# Tuning a nanobody against a Chlorovirus NFACT domain protein

The starting design is a nanobody (VHH) modelled against an NFACT RNA-binding domain-containing protein from Chlorovirus, where it sits across a helix and the neighbouring strands.

Target sequence: MKTINFNGYTIVAGQNARENDMLTLQSSGNDMWFHVENIPGSHVILKDAVEVTKDVINYAAFIAASMSKGKGNVNVIYTNIYNVEKRKFSKPGEVFVESYQHVSINLK

Starting nanobody: QLQLVESGGGLVQAGGSLRLSCTASGSGDLMGWFRQGPGKEREFVAVIMVSNGAVYYVDSVKGRFTISRDNAKNTLYLQMNSLKSEDTAVYYCAAFHMGDEPYTYWGKGTRVTVSS

Numbering runs sequentially along each chain, without an antibody scheme. All structures and binding effects here are computed, and none is measured.

Binder L30, F44, V47, M49, A54 and Y56 cover the target helix around Y59, F62, I63 and S66. Binder F34, F96, M98, G99 and P102 line the target strand from K2 to F6. Each design mutates the parent, the best design so far, and mutations carry forward only when they improve on it.

## 1. What does V55F+P102V do?

Prediction: Affinity is expected to fall sharply. In the parent, V55 touches target K108 and P102 rests against target T3 and I4. The variant cannot be placed reliably, and either mutation could be responsible.

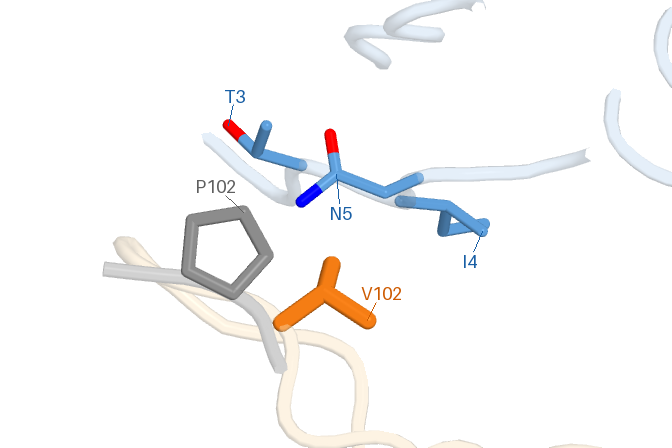
P102V beside target T3, I4 and N5, with the old side chain gray, the new one orange and target residues blue. The close-ups each come from a single predicted structure, whose polar contacts are dashed; the discussion ignores those that don't recur across predictions.

## 2. How does M98Y fare?

Prediction: It underperforms badly in silico. Binder M98 lies against target K2 and I4, and with tyrosine no convincing complex forms. A flexible chain may fit here better than a rigid ring.

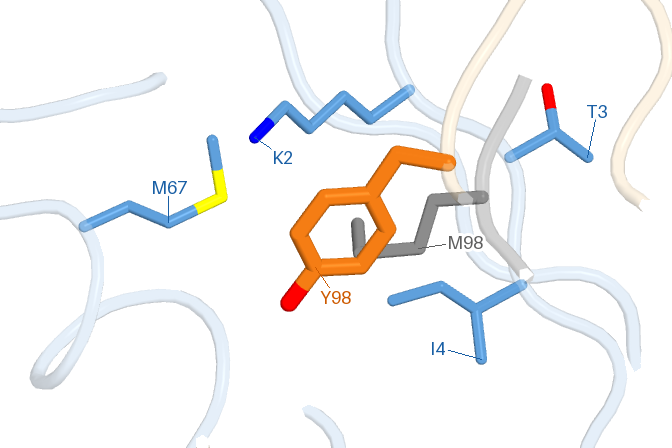
M98Y near target K2, T3, I4 and M67.

## 3. What comes of V47W+V55Y+F96W?

Prediction: The predicted effect is strongly negative. The original residues meet target Y59 and F62, K108, and I4, respectively. All three grow, so crowding is plausible, but the modelled pose is too uncertain to show it.

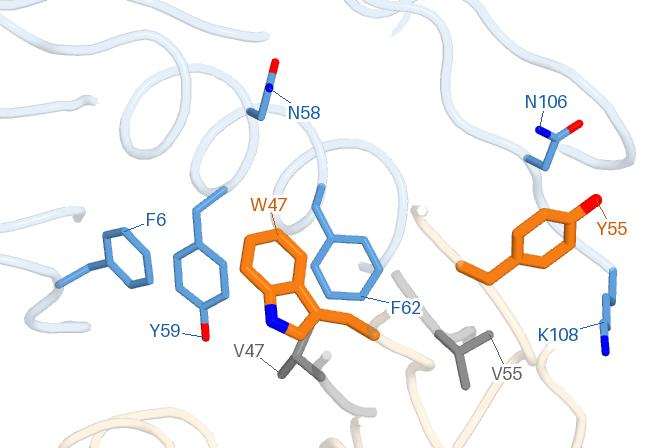
V47W and V55Y among target F6, Y59, F62 and K108.

## 4. What about M49W+A54S+H97K?

Prediction: This design is far inferior by the score. In the parent, M49 contacts target S66, A54 contacts target F62, and H97 only grazes target T3. Tryptophan may be too bulky beside the helix, though without a dependable pose the cause stays open.

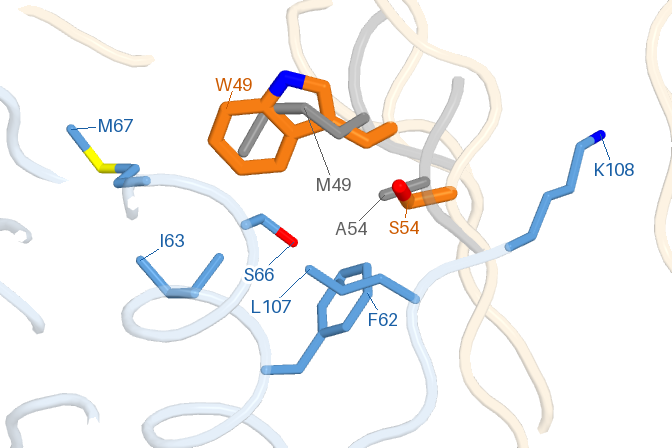
M49W and A54S near target F62, S66 and L107.

## 5. How does N52T+Y56V compare?

Prediction: Predicted affinity decreases steeply. Binder N52 hydrogen-bonds to the backbone of target S66, while Y56 hydrogen-bonds to target N58 and touches F62 and I105. The shorter replacements may not reach these partners, and the nanobody's placement becomes uncertain.

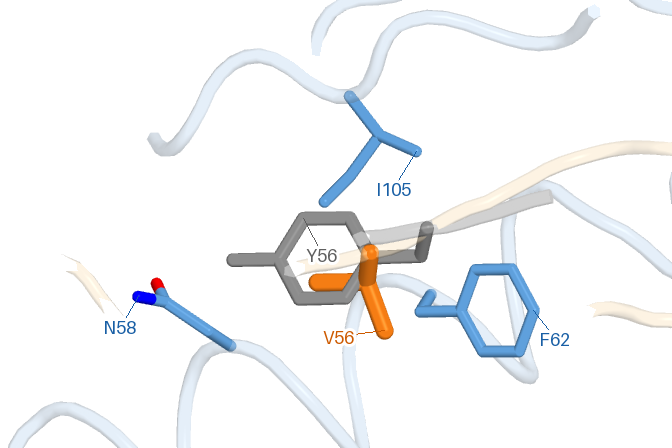
Y56V facing target N58, F62 and I105.

## 6. What follows from M49W+V55T+D100P?

Prediction: The combination is expected to reduce affinity. The parent's M49 and V55 meet target S66 and K108, while D100 hardly reaches target M1. No clear binding mode emerges to separate the effects of the three mutations.

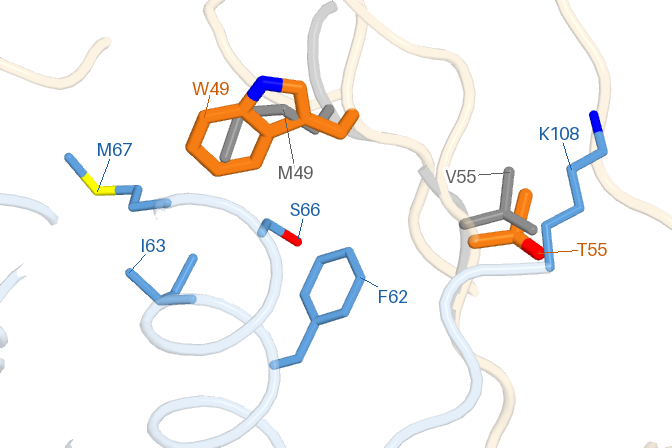
M49W and V55T with target F62, S66 and K108.

## 7. What is the effect of P102D?

Prediction: A large loss of affinity is expected. Proline lies on target T3 and I4, and the aspartate variant finds no settled position. A charge beside isoleucine may be costly, as may losing proline's backbone rigidity.

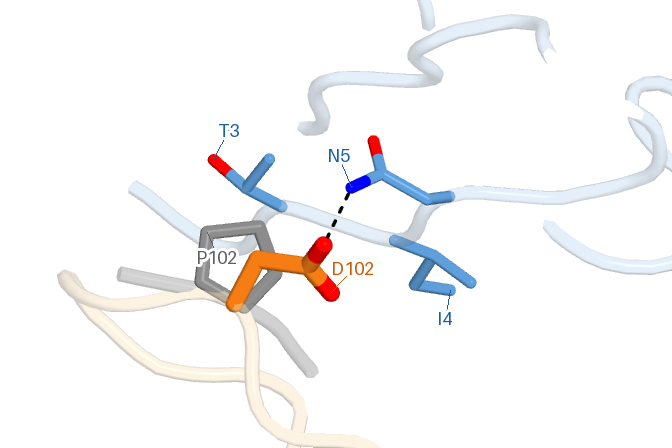
P102D next to target T3, I4 and N5.

## 8. How does F96T+G99Y fare?

Prediction: It outperforms the start in silico and becomes the parent. T96 still contacts target I4, and Y99 keeps the backbone-to-backbone hydrogen bond with target T3. Elsewhere, binder D29 gains a salt bridge to target K2, and binder L30 reaches target I4. The benefit may come from this resettling, but neither mutation can be credited alone.

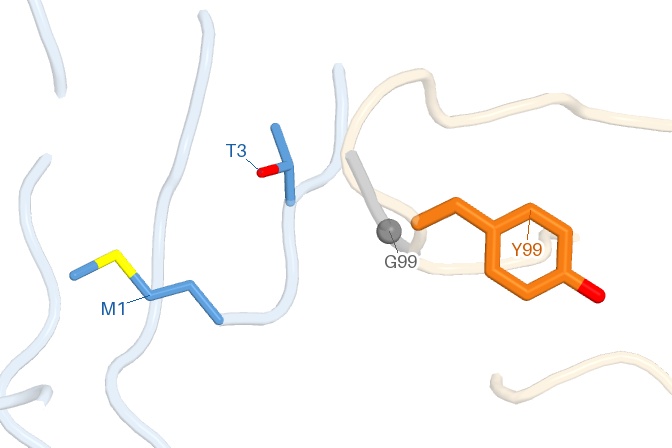
G99Y beside target M1 and T3.

## 9. What does T96Q do?

Prediction: Predicted affinity increases, and Q96 is kept. Glutamine retains the contact with target I4, lies against N5 and hydrogen-bonds to its backbone. The longer reach of its amide apparently outweighs two losses: binder D29's salt bridge and binder M49's contact with target S66.

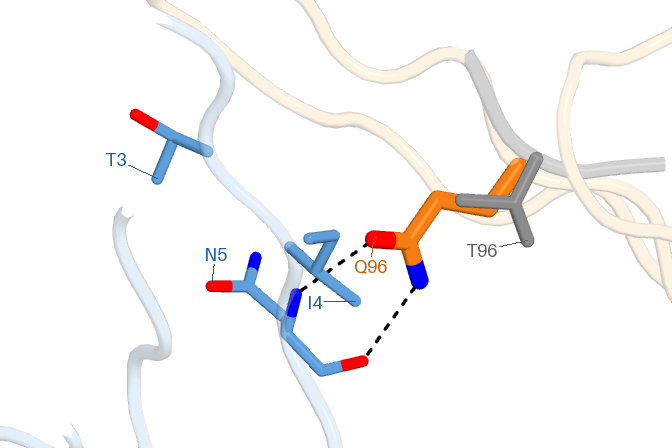
T96Q along target T3, I4 and N5.

## 10. What comes of Y56K+M98P+Y99I?

Prediction: It underperforms the parent by a wide margin. The original residues hold both the target helix (N58, F62) and the strand (K2, T3, I4), and the variant has no trustworthy pose. Lysine brings charge toward an aromatic patch, and proline could distort the adjacent backbone pairing.

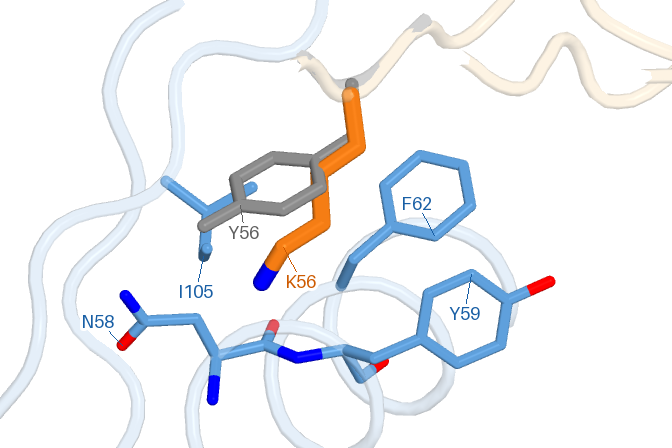
Y56K, laid onto the earlier design's pose, near target N58, Y59, F62 and I105.

## 11. How does Y56L compare?

Prediction: The mutation is expected to enhance affinity and carries forward. Leucine gives up the hydrogen bond to target N58 but still touches N58 and F62, and adds Y59. Binder M49 now meets target F62 and S66, and binder A54 reaches target L107. Close hydrophobic fit seems to matter more here than the lost bond.

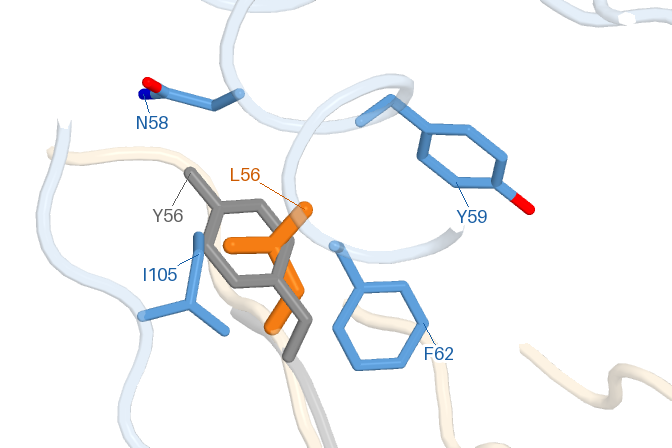
Y56L against target N58, Y59, F62 and I105.

## 12. What is the effect of D100V?

Prediction: Predicted affinity is essentially unchanged, so the parent stays. Either side chain only brushes target M1 and T3. Binder Q96 picks up some packing against target N5, without evident benefit.

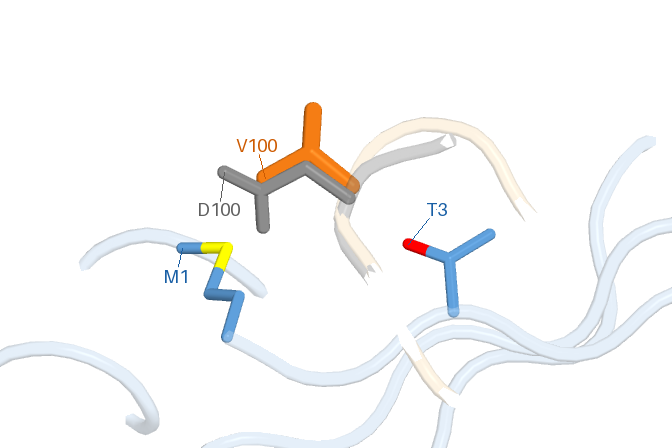
D100V near target M1 and T3.

## 13. What about A54T+Y99T+D100S?

Prediction: This design is superior by the score and becomes the parent. T54 keeps alanine's contacts with target F62 and L107 and adds a hydrogen bond to the backbone of K108. T99 preserves the backbone bond to target T3, while S100 stays peripheral. Binder L30 and M98 gain contacts with target F62 and M67, respectively. The new hydrogen bond may contribute, but its effect is not isolated.

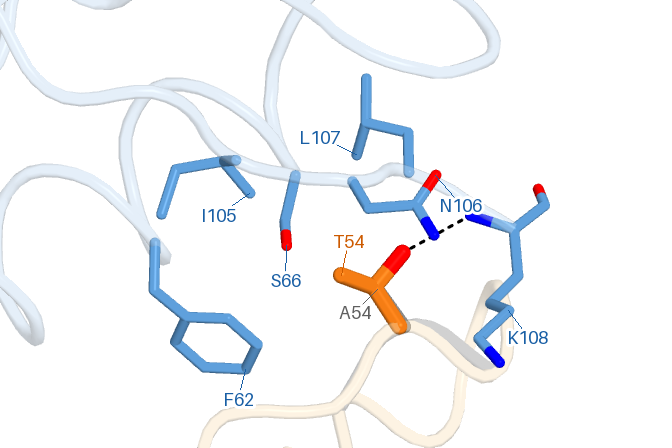
A54T among target F62, L107 and K108.

## 14. What does S100R do?

Prediction: The predicted effect is neutral, and S100 remains. Despite its length and charge, arginine only skims target M1 and T3, as serine does.

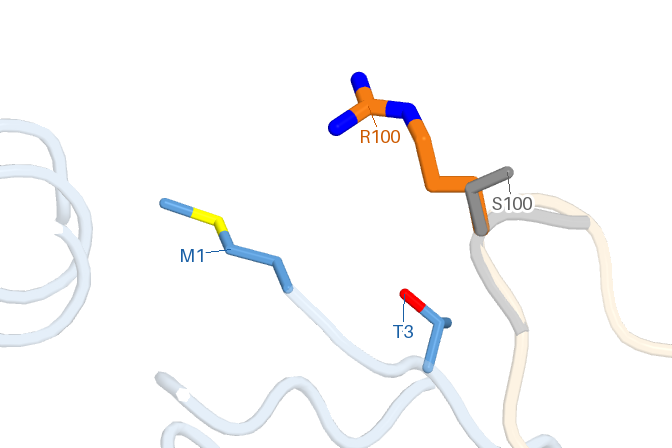
S100R beside target M1 and T3.

## 15. What follows from T54A+L56Y+Q96F?

Prediction: Predicted affinity decreases greatly. Restoring these starting residues removes the hydrogen bonds to the target backbone at K108 and N5. Y56 regains its bond to target N58 but trades contact with Y59 for I105. Binder L30, M49 and M98 also lose touch with target I4, F62 and M67, respectively, suggesting a looser fit overall.

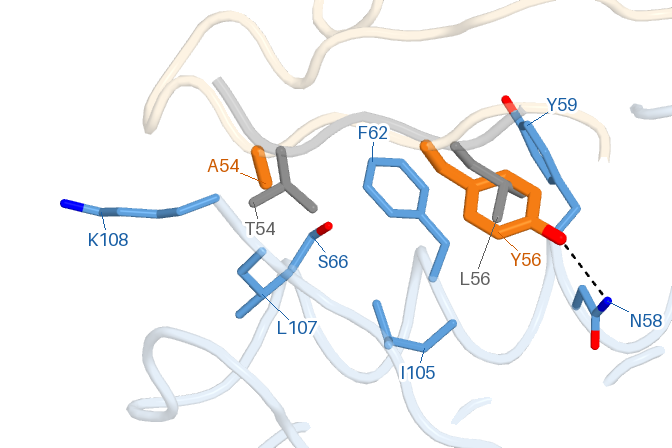
L56Y and T54A with target N58, Y59, F62, I105 and K108.

## 16. How does S100I fare?

Prediction: It performs about like the parent in silico and is not kept. Isoleucine, like serine, scarcely meets target M1 and T3, so its hydrophobic surface probably has little to bury itself against.

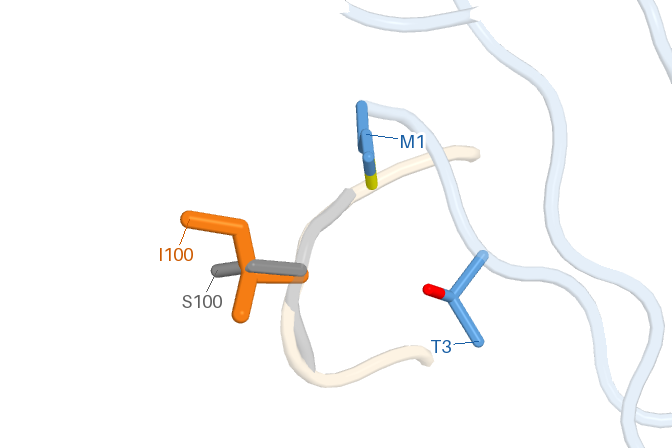
S100I next to target M1 and T3.

## What does this target want from a binder?

Design 13 is the best overall, with a confidently modelled interface and predicted affinity far above that of the start. It carries A54T+Y56L+F96Q+G99T+D100S.

Final nanobody: QLQLVESGGGLVQAGGSLRLSCTASGSGDLMGWFRQGPGKEREFVAVIMVSNGTVLYVDSVKGRFTISRDNAKNTLYLQMNSLKSEDTAVYYCAAQHMTSEPYTYWGKGTRVTVSS

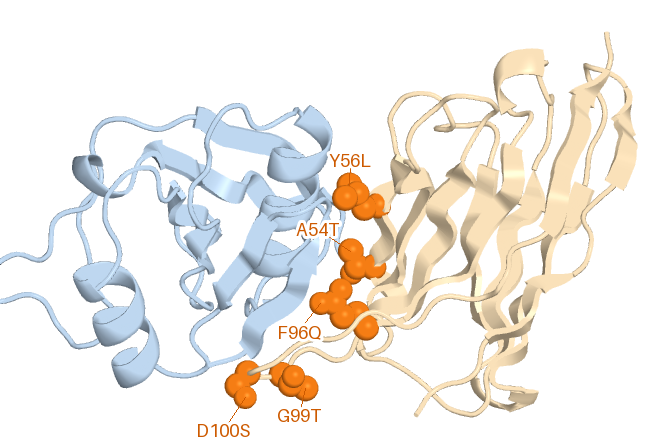
The final complex, with the target pale blue, the binder pale orange and side chains that differ from the start as orange spheres.

On the target helix, the predictions favor hydrophobic cover around Y59, F62 and I63, supplied by binder L30, F44, V47, M49 and L56. Leucine suits position 56 better than tyrosine. Binder F34 and F44 also cover target F6, and binder D59 forms a salt bridge with target K54, though these three positions are untested.

The predictions also favor polar side chains that both pack and reach the target backbone: glutamine at 96 for target N5 and, less certainly, threonine at 54 for target K108. Along the strand, they favor keeping the binder's flexible M98 and compact P102 against target I4. Binder position 99 bonds through its backbone, whether glycine, tyrosine or threonine, and position 100 accepts varied side chains at the rim.

The clearest things to avoid in the binder are tyrosine at 98 and aspartate at 102. Tryptophan at 47, 49 or 96, replacements for V55, valine or lysine at 56, and proline at 98 or 100 are also suspect, but each appears only alongside other mutations.